# Changing an antibody Fv against MazG

The surface this antibody covers on MazG, a bacterial nucleoside triphosphate pyrophosphohydrolase, is mostly helical. It includes an acidic stretch, a neighbouring hydrophobic patch and the N-terminal loop.

Target sequence: MWDREQTHESLIRYLEEETGEFIQAVKSRDTENMKEELGDILLQVMFHSQIAKKNGKFTIDDVIDTLVSKLKRRHPHVFAGKKVDSVKEILNNWKEIKKLERRS

Starting Fv: VH: EVTLKESGPALVKPTQTLTLTCTFSGFSSSISQMSFGWIRQPPGKALEWLANIHSNDEEVYNPSLKNRLTISKDTSKNQVVLTMTNMDPVDTATYYCARVKPHGLVVWGQGTMVTVSS VL: DIQMTQSPSSLSASVGDRVTITCLASEDVTGFLAWYQQKPGKAPKLLIYAGFILKSGVPSRFSGSGSGTDYTLTISSLQPEDFATYYCQQSFSGRFTFGGGTKVEIK

In silico complex, binder last:
Amino acid sequence: MWDREQTHESLIRYLEEETGEFIQAVKSRDTENMKEELGDILLQVMFHSQIAKKNGKFTIDDVIDTLVSKLKRRHPHVFAGKKVDSVKEILNNWKEIKKLERRS
Amino acid sequence: EVTLKESGPALVKPTQTLTLTCTFSGFSSSISQMSFGWIRQPPGKALEWLANIHSNDEEVYNPSLKNRLTISKDTSKNQVVLTMTNMDPVDTATYYCARVKPHGLVVWGQGTMVTVSS
Amino acid sequence: DIQMTQSPSSLSASVGDRVTITCLASEDVTGFLAWYQQKPGKAPKLLIYAGFILKSGVPSRFSGSGSGTDYTLTISSLQPEDFATYYCQQSFSGRFTFGGGTKVEIK
Repeated sequence: MWDREQTHESLIRYLEEETGEFIQAVKSRDTENMKEELGDILLQVMFHSQIAKKNGKFTIDDVIDTLVSKLKRRHPHVFAGKKVDSVKEILNNWKEIKKLERRS
Repeated sequence: EVTLKESGPALVKPTQTLTLTCTFSGFSSSISQMSFGWIRQPPGKALEWLANIHSNDEEVYNPSLKNRLTISKDTSKNQVVLTMTNMDPVDTATYYCARVKPHGLVVWGQGTMVTVSS
Repeated sequence: DIQMTQSPSSLSASVGDRVTITCLASEDVTGFLAWYQQKPGKAPKLLIYAGFILKSGVPSRFSGSGSGTDYTLTISSLQPEDFATYYCQQSFSGRFTFGGGTKVEIK
């Protein structure tokens, strides 16, 4: 059966579940659980990227590059203002995601 | 905060049907958007996965147990139920329920020992 | 179904030893690989997921590595509380499978 293996379609239900858990953590003001649930959402990004890589479509690096390119187009002054720190933090988190991809 | 608790009979006679219940408690108001599974372990032996029920209510079963298993949710009671027919002494095991995520079984119940003997 | 072959089935080690347990999948599990620790009379607990990510609260002496079909659990310096049985498990298939377990015993 084609549905024996995880696919983009089979993982949709988990992405919905993780999003709901993050929302609940926000409502309950549970900062530790918020951090964990955001990590679980990032893990979904990793799993979808691994499936896409297996299928010859794209990689986690392509996902990151796409976002970085969009940020540069839409916020050309980010590197000159306060938003530089936010972009830097996003890139640091993506370095950890890149480590996940290389190890899988 | 999140806990799972198995309940059901400790002793079952051969050929009888086993019904086990897993009760979920935690921050969530409903289990309807959650995935759960059942695992068993005969004394001194390896873990064996039995069944999952997913957030979309899709059921997946261990094929080696054929049509002996049924898994279901009762969202009004925050419960997941496993039914296993035609019990045999080889089915003697500790039965666990667990919260399922794509990366594994992230929360386990304490387990319940089920002995099958005449 | 995806078969998980775990080796060794048991080992004896001393406190402070480096311990390595291997898990071989019959098919590429694409990083959907978890490791569990189980002490006698207790439920298993998740140690490592996605092949290498430590569950919150797991000591840093535990590490996971590997990809595709070959995965390894390493305990860099065995402690008294690490004597337990360890299981690998794949979740790439909708039909989960466990390895046979590795019992780590005190020498």

All structures and binding outcomes here are computed predictions, with no affinity measurements behind them. Antibody residues are marked HC (heavy chain) or LC (light chain), and unmarked residues belong to MazG. Numbering runs sequentially along each chain. Each design makes one change to the reference, the best design so far.

## HC His54 to Gln

HC His54, in CDR-H2, rests against Arg13 and hydrogen-bonds to Tyr14. What happens with glutamine in its place?

Predicted affinity is about the same, and the reference stands. Glutamine makes both contacts, suggesting that neither requires a ring, although HC Glu58 loses its salt bridge to Arg13.

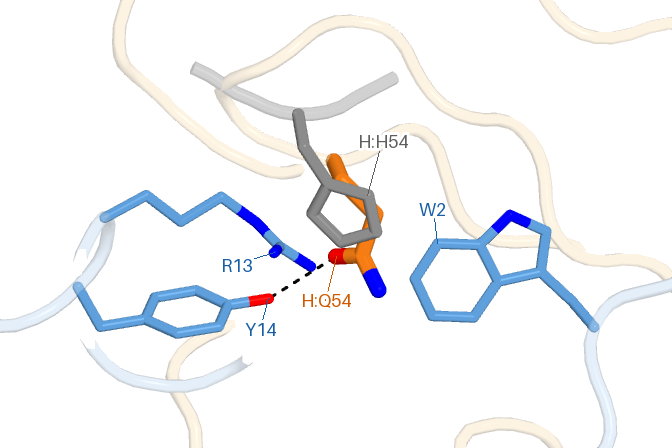
HC His54 (gray) to Gln (orange), with target residues Trp2, Arg13 and Tyr14 in blue. In every panel, a dashed line is a polar contact in that particular model; the discussion ignores those that don't recur across predictions.

## HC Phe27 to Trp

HC Phe27, in CDR-H1, only grazes Asp30. Does a larger ring make a difference?

No appreciable effect on affinity is expected, so phenylalanine stays. Tryptophan lies against Glu21 and Gln24, but this added contact apparently contributes little.

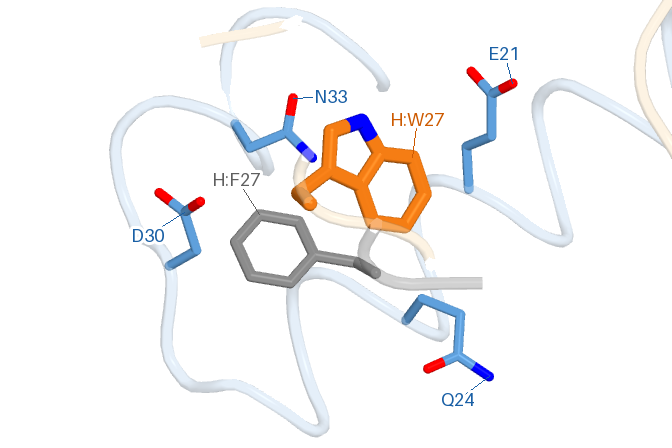
HC Phe27 to Trp, with Glu21, Gln24, Asp30 and Asn33.

## HC Lys101 to Asn

In CDR-H3, HC Lys101 forms salt bridges with Glu18, Glu21, Glu37 and Asp40. How does asparagine compare?

Predicted affinity decreases, and lysine is retained. The asparagine cannot be placed reliably, so its contacts are unknown. A short, neutral side chain probably cannot replace a long, positive one among these carboxylates.

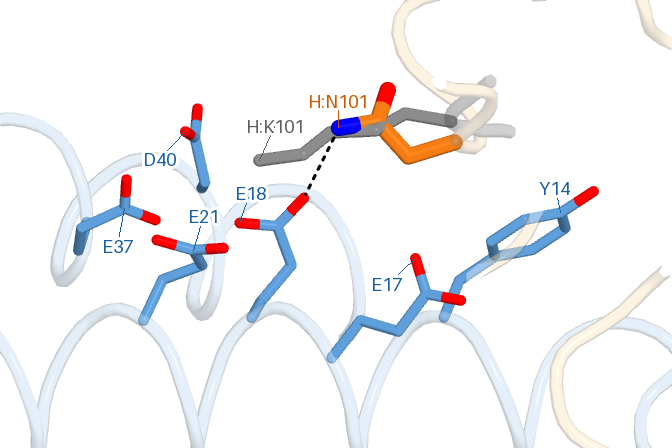
HC Lys101 to Asn, with Glu18, Glu21, Glu37 and Asp40.

## HC Pro102 to Ser

Next door, HC Pro102 sits against Leu11, Tyr14 and Phe47. What does serine do here?

The change is expected to enhance affinity, and this design becomes the reference. Serine gives up Leu11 but keeps both aromatic contacts and hydrogen-bonds to Gln44. The likely benefit is that bond, which a proline side chain cannot make.

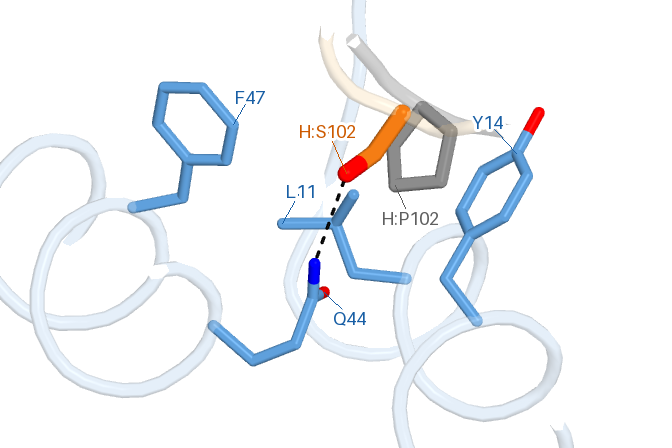
HC Pro102 to Ser, with Leu11, Tyr14, Gln44 and Phe47.

## LC Gly31 to Tyr

LC Gly31, in CDR-L1, makes only glancing contact with Phe47. What follows from putting tyrosine there?

Predicted affinity holds level, and glycine remains. Tyrosine leans on Gln50, which LC Thr30 already contacts, perhaps leaving little to add.

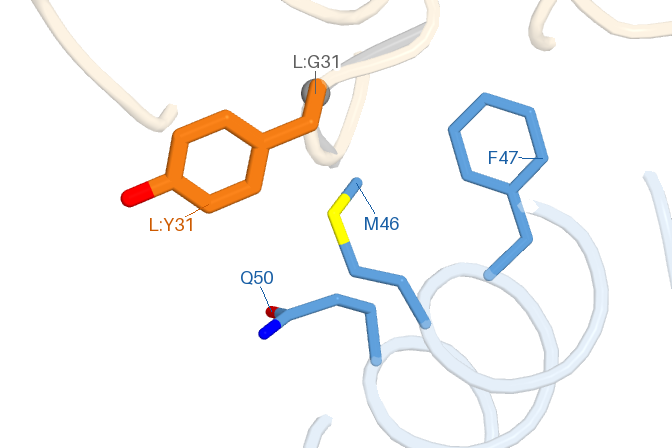
LC Gly31 to Tyr, with Met46, Phe47 and Gln50.

## HC Met34 to Gly

HC Met34, in CDR-H1, just brushes Glu17. Does removing its side chain matter?

The change is predicted to be neutral and is not kept. Glycine likewise scarcely meets Glu17, and a new backbone hydrogen bond from HC Ser55 to that residue brings no evident net benefit.

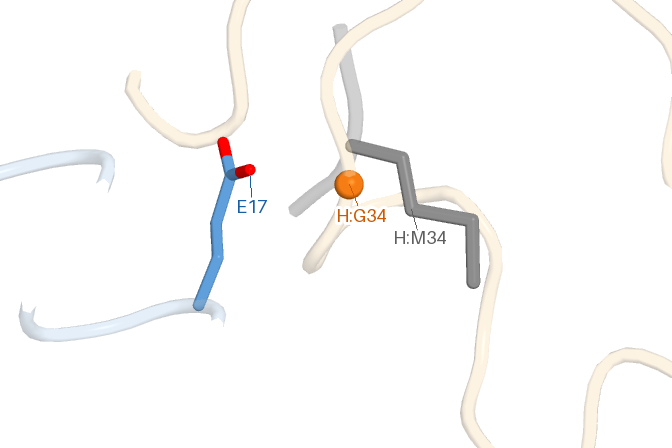
HC Met34 to Gly, with Glu17.

## HC Ser102 to Asn

HC Ser102 contacts Tyr14 and Phe47 and hydrogen-bonds to Gln44. How does asparagine, also polar, fare?

The result is a predicted loss, so serine stays. Asparagine instead hydrogen-bonds to Asp40 and rests on Leu43. It may be too large for the space serine occupies.

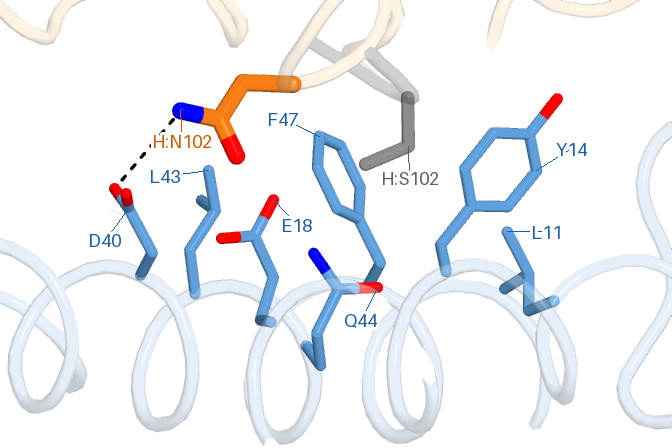
HC Ser102 to Asn, with Tyr14, Asp40, Leu43, Gln44 and Phe47.

## LC Phe32 to Thr

LC Phe32, in CDR-L1, nestles among Gln6, Leu11, Phe47 and Ile51. What is the effect of threonine?

It is expected to reduce affinity, and the reference is unchanged. Threonine reaches only Phe47. Although HC His54 gains packing against Tyr14, the smaller side chain probably leaves the hydrophobic patch poorly covered.

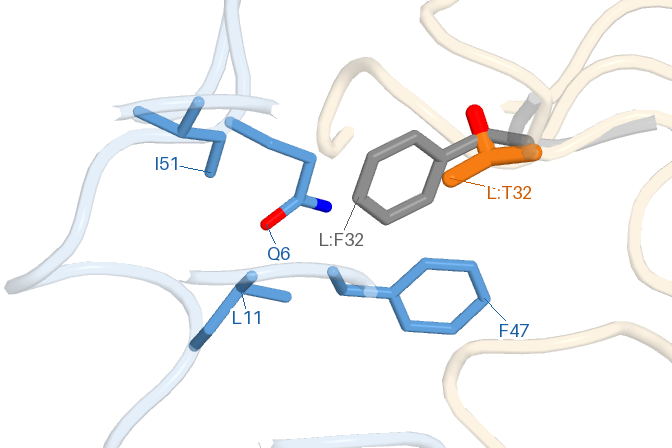
LC Phe32 to Thr, with Gln6, Leu11, Phe47 and Ile51.

## LC Gly94 to Leu

In CDR-L3, LC Gly94 shares a main-chain hydrogen bond with Arg4. What if it becomes leucine?

Predicted affinity increases, and LC Leu94 joins HC Ser102 in the reference. The same hydrogen bond persists, so the contacts do not explain the gain. One possibility is that leucine, being less flexible than glycine, steadies the loop.

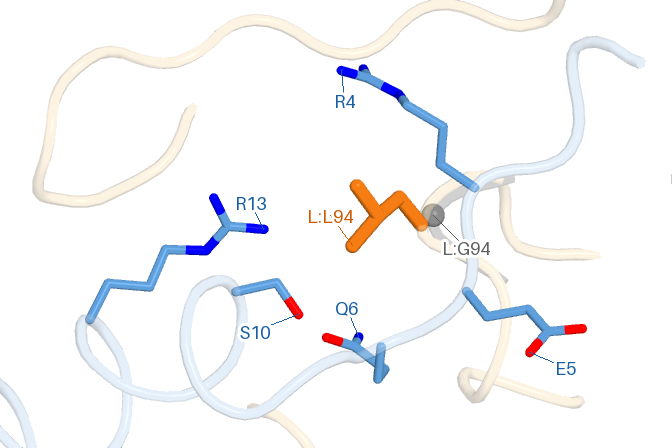
LC Gly94 to Leu, with Arg4, Glu5, Gln6, Ser10 and Arg13.

## LC Phe92 to Leu

In the same loop, LC Phe92 touches Glu5, Gln6, Ile51 and Lys54, and its backbone bonds to that of Gln6. How does leucine behave here?

There is no clear predicted gain or loss, and phenylalanine is kept. Leucine retains only the Glu5 contact and the backbone bond. Neighbours may compensate: LC Thr30 trades packing on Gln50 for a backbone hydrogen bond and reaches Lys54, while LC Ser93 hydrogen-bonds to Asp3.

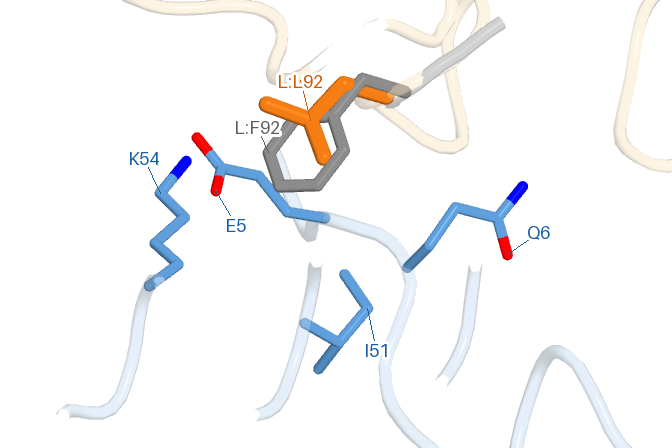
LC Phe92 to Leu, with Glu5, Gln6, Ile51 and Lys54.

## LC Phe32 to Gln

LC Phe32 still lies against Gln6, Leu11, Phe47 and Ile51. What about glutamine, which is longer than threonine?

Predicted affinity decreases, so the ring stays. Glutamine contacts Phe47 alone, and LC Phe92 loses its packing against Gln6 and Ile51, though LC Phe52 picks up Leu100. Both polar replacements suggest that this patch prefers a broad nonpolar face.

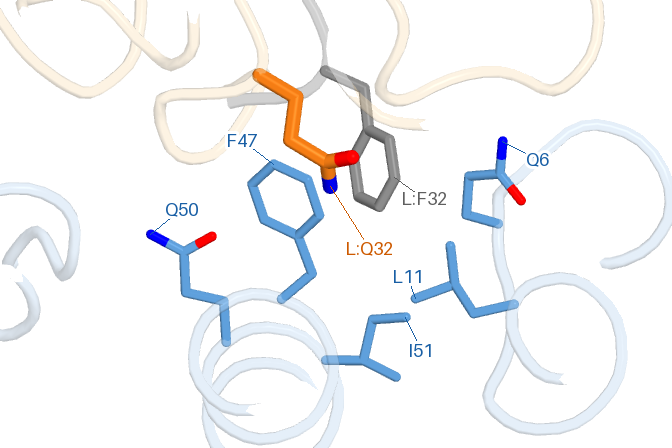
LC Phe32 to Gln, with Gln6, Leu11, Phe47, Gln50 and Ile51.

## HC Phe27 to Ser

In the current reference, HC Phe27 skims Gln24. Does shrinking it to serine register?

Modelled affinity hardly moves, and the reference stands. Serine makes no consistent target contact. With large and small residues faring alike, this position appears peripheral.

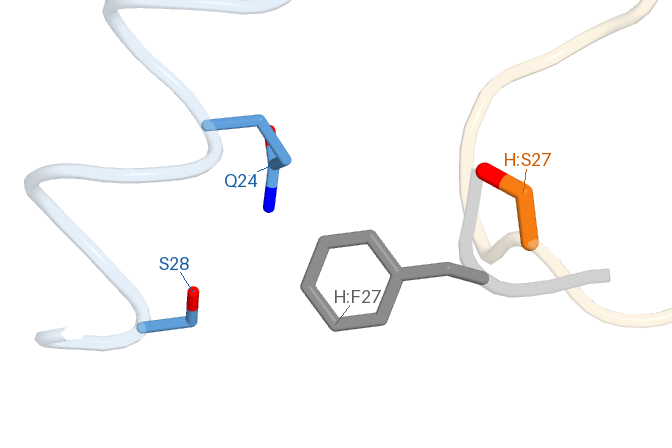
HC Phe27 to Ser, with Gln24 and Ser28.

## HC Met34 to Lys

HC Met34 lightly touches Glu17. What does a positive lysine do beside this acid?

Affinity is expected to stay much the same, so methionine remains. Lysine only grazes Glu17 and Glu21, forming no salt bridge, and LC Phe92 loses contact with Ile51. Merely placing opposite charges near each other seems insufficient.

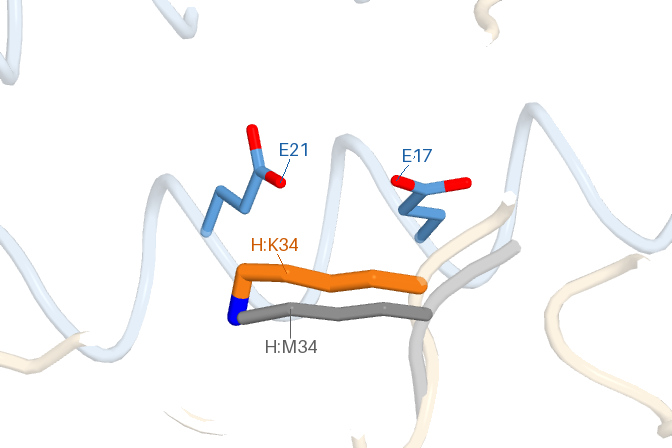
HC Met34 to Lys, with Glu17 and Glu21.

## HC Ser102 to Arg

HC Ser102 sits by Tyr14 and Phe47, hydrogen-bonded to Gln44. How does arginine fare in its place?

A predicted loss follows, and serine is retained. Arginine forms salt bridges with Glu36 and Asp40 and touches Leu43, while HC His103 leaves Leu43 for Tyr14 and Gln44. Like asparagine, arginine probably outgrows serine's niche, and its salt bridges apparently do not repay the rearrangement.

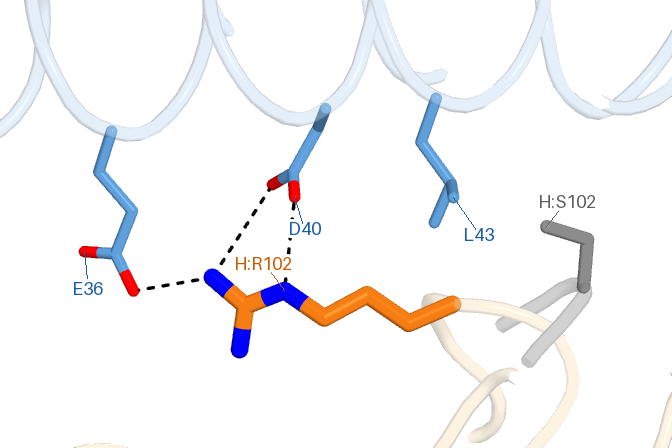
HC Ser102 to Arg, with Glu36, Asp40 and Leu43, and the old binder overlaid on the new pose.

## HC Asn56 to Asp

HC Asn56, in CDR-H2, has only faint contact with Arg13. What comes of exchanging its amide for a carboxylate?

This brings a predicted gain, and the design becomes the reference. Aspartate forms a salt bridge with Arg13. Since the two side chains are similar in shape, charge is the likely cause.

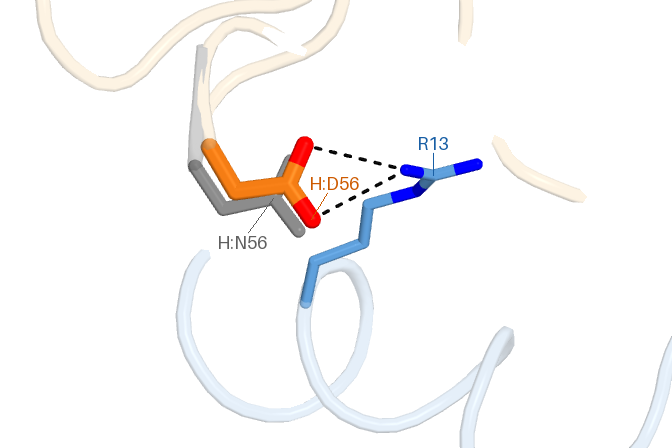
HC Asn56 to Asp, with Arg13.

## HC Asn56 to Asp, HC Pro102 to Ser and LC Gly94 to Leu together

The best design overall carries these three changes. It shows a large predicted gain over the start, and its interface is modelled with moderate confidence.

Final Fv: VH: EVTLKESGPALVKPTQTLTLTCTFSGFSSSISQMSFGWIRQPPGKALEWLANIHSDDEEVYNPSLKNRLTISKDTSKNQVVLTMTNMDPVDTATYYCARVKSHGLVVWGQGTMVTVSS VL: DIQMTQSPSSLSASVGDRVTITCLASEDVTGFLAWYQQKPGKAPKLLIYAGFILKSGVPSRFSGSGSGTDYTLTISSLQPEDFATYYCQQSFSLRFTFGGGTKVEIK

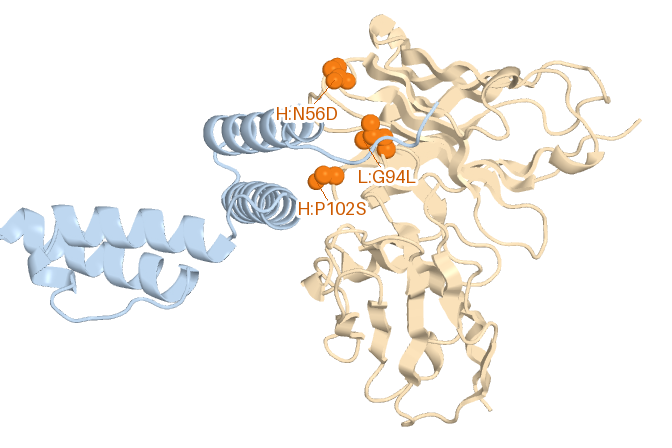
The final complex, with MazG pale blue, the Fv pale orange and the changed side chains as orange spheres.

## What MazG wants from a binder

The predictions favor charges placed to form salt bridges. Positive HC Arg99 and HC Lys101 meet the acidic stretch of Glu17, Glu18, Glu21 and Asp40, while negative HC Asp56 and HC Glu58 meet Arg13.

Around Phe47, they favor a large hydrophobic ring at LC position 32 and a small hydrogen-bonding serine at HC position 102 that reaches Gln44. HC His103 and LC Tyr49 cover nearby Leu43. CDR-L3 holds the N-terminal loop largely through backbone hydrogen bonds, with leucine preferred to glycine at LC position 94, where it also rests against Arg4 in the final model.

The changes tried at HC positions 27, 34 and 54 and LC positions 31 and 92 make little predicted difference. The predictions argue against removing the charge of HC Lys101, enlarging HC Ser102, or replacing LC Phe32 with a smaller polar residue.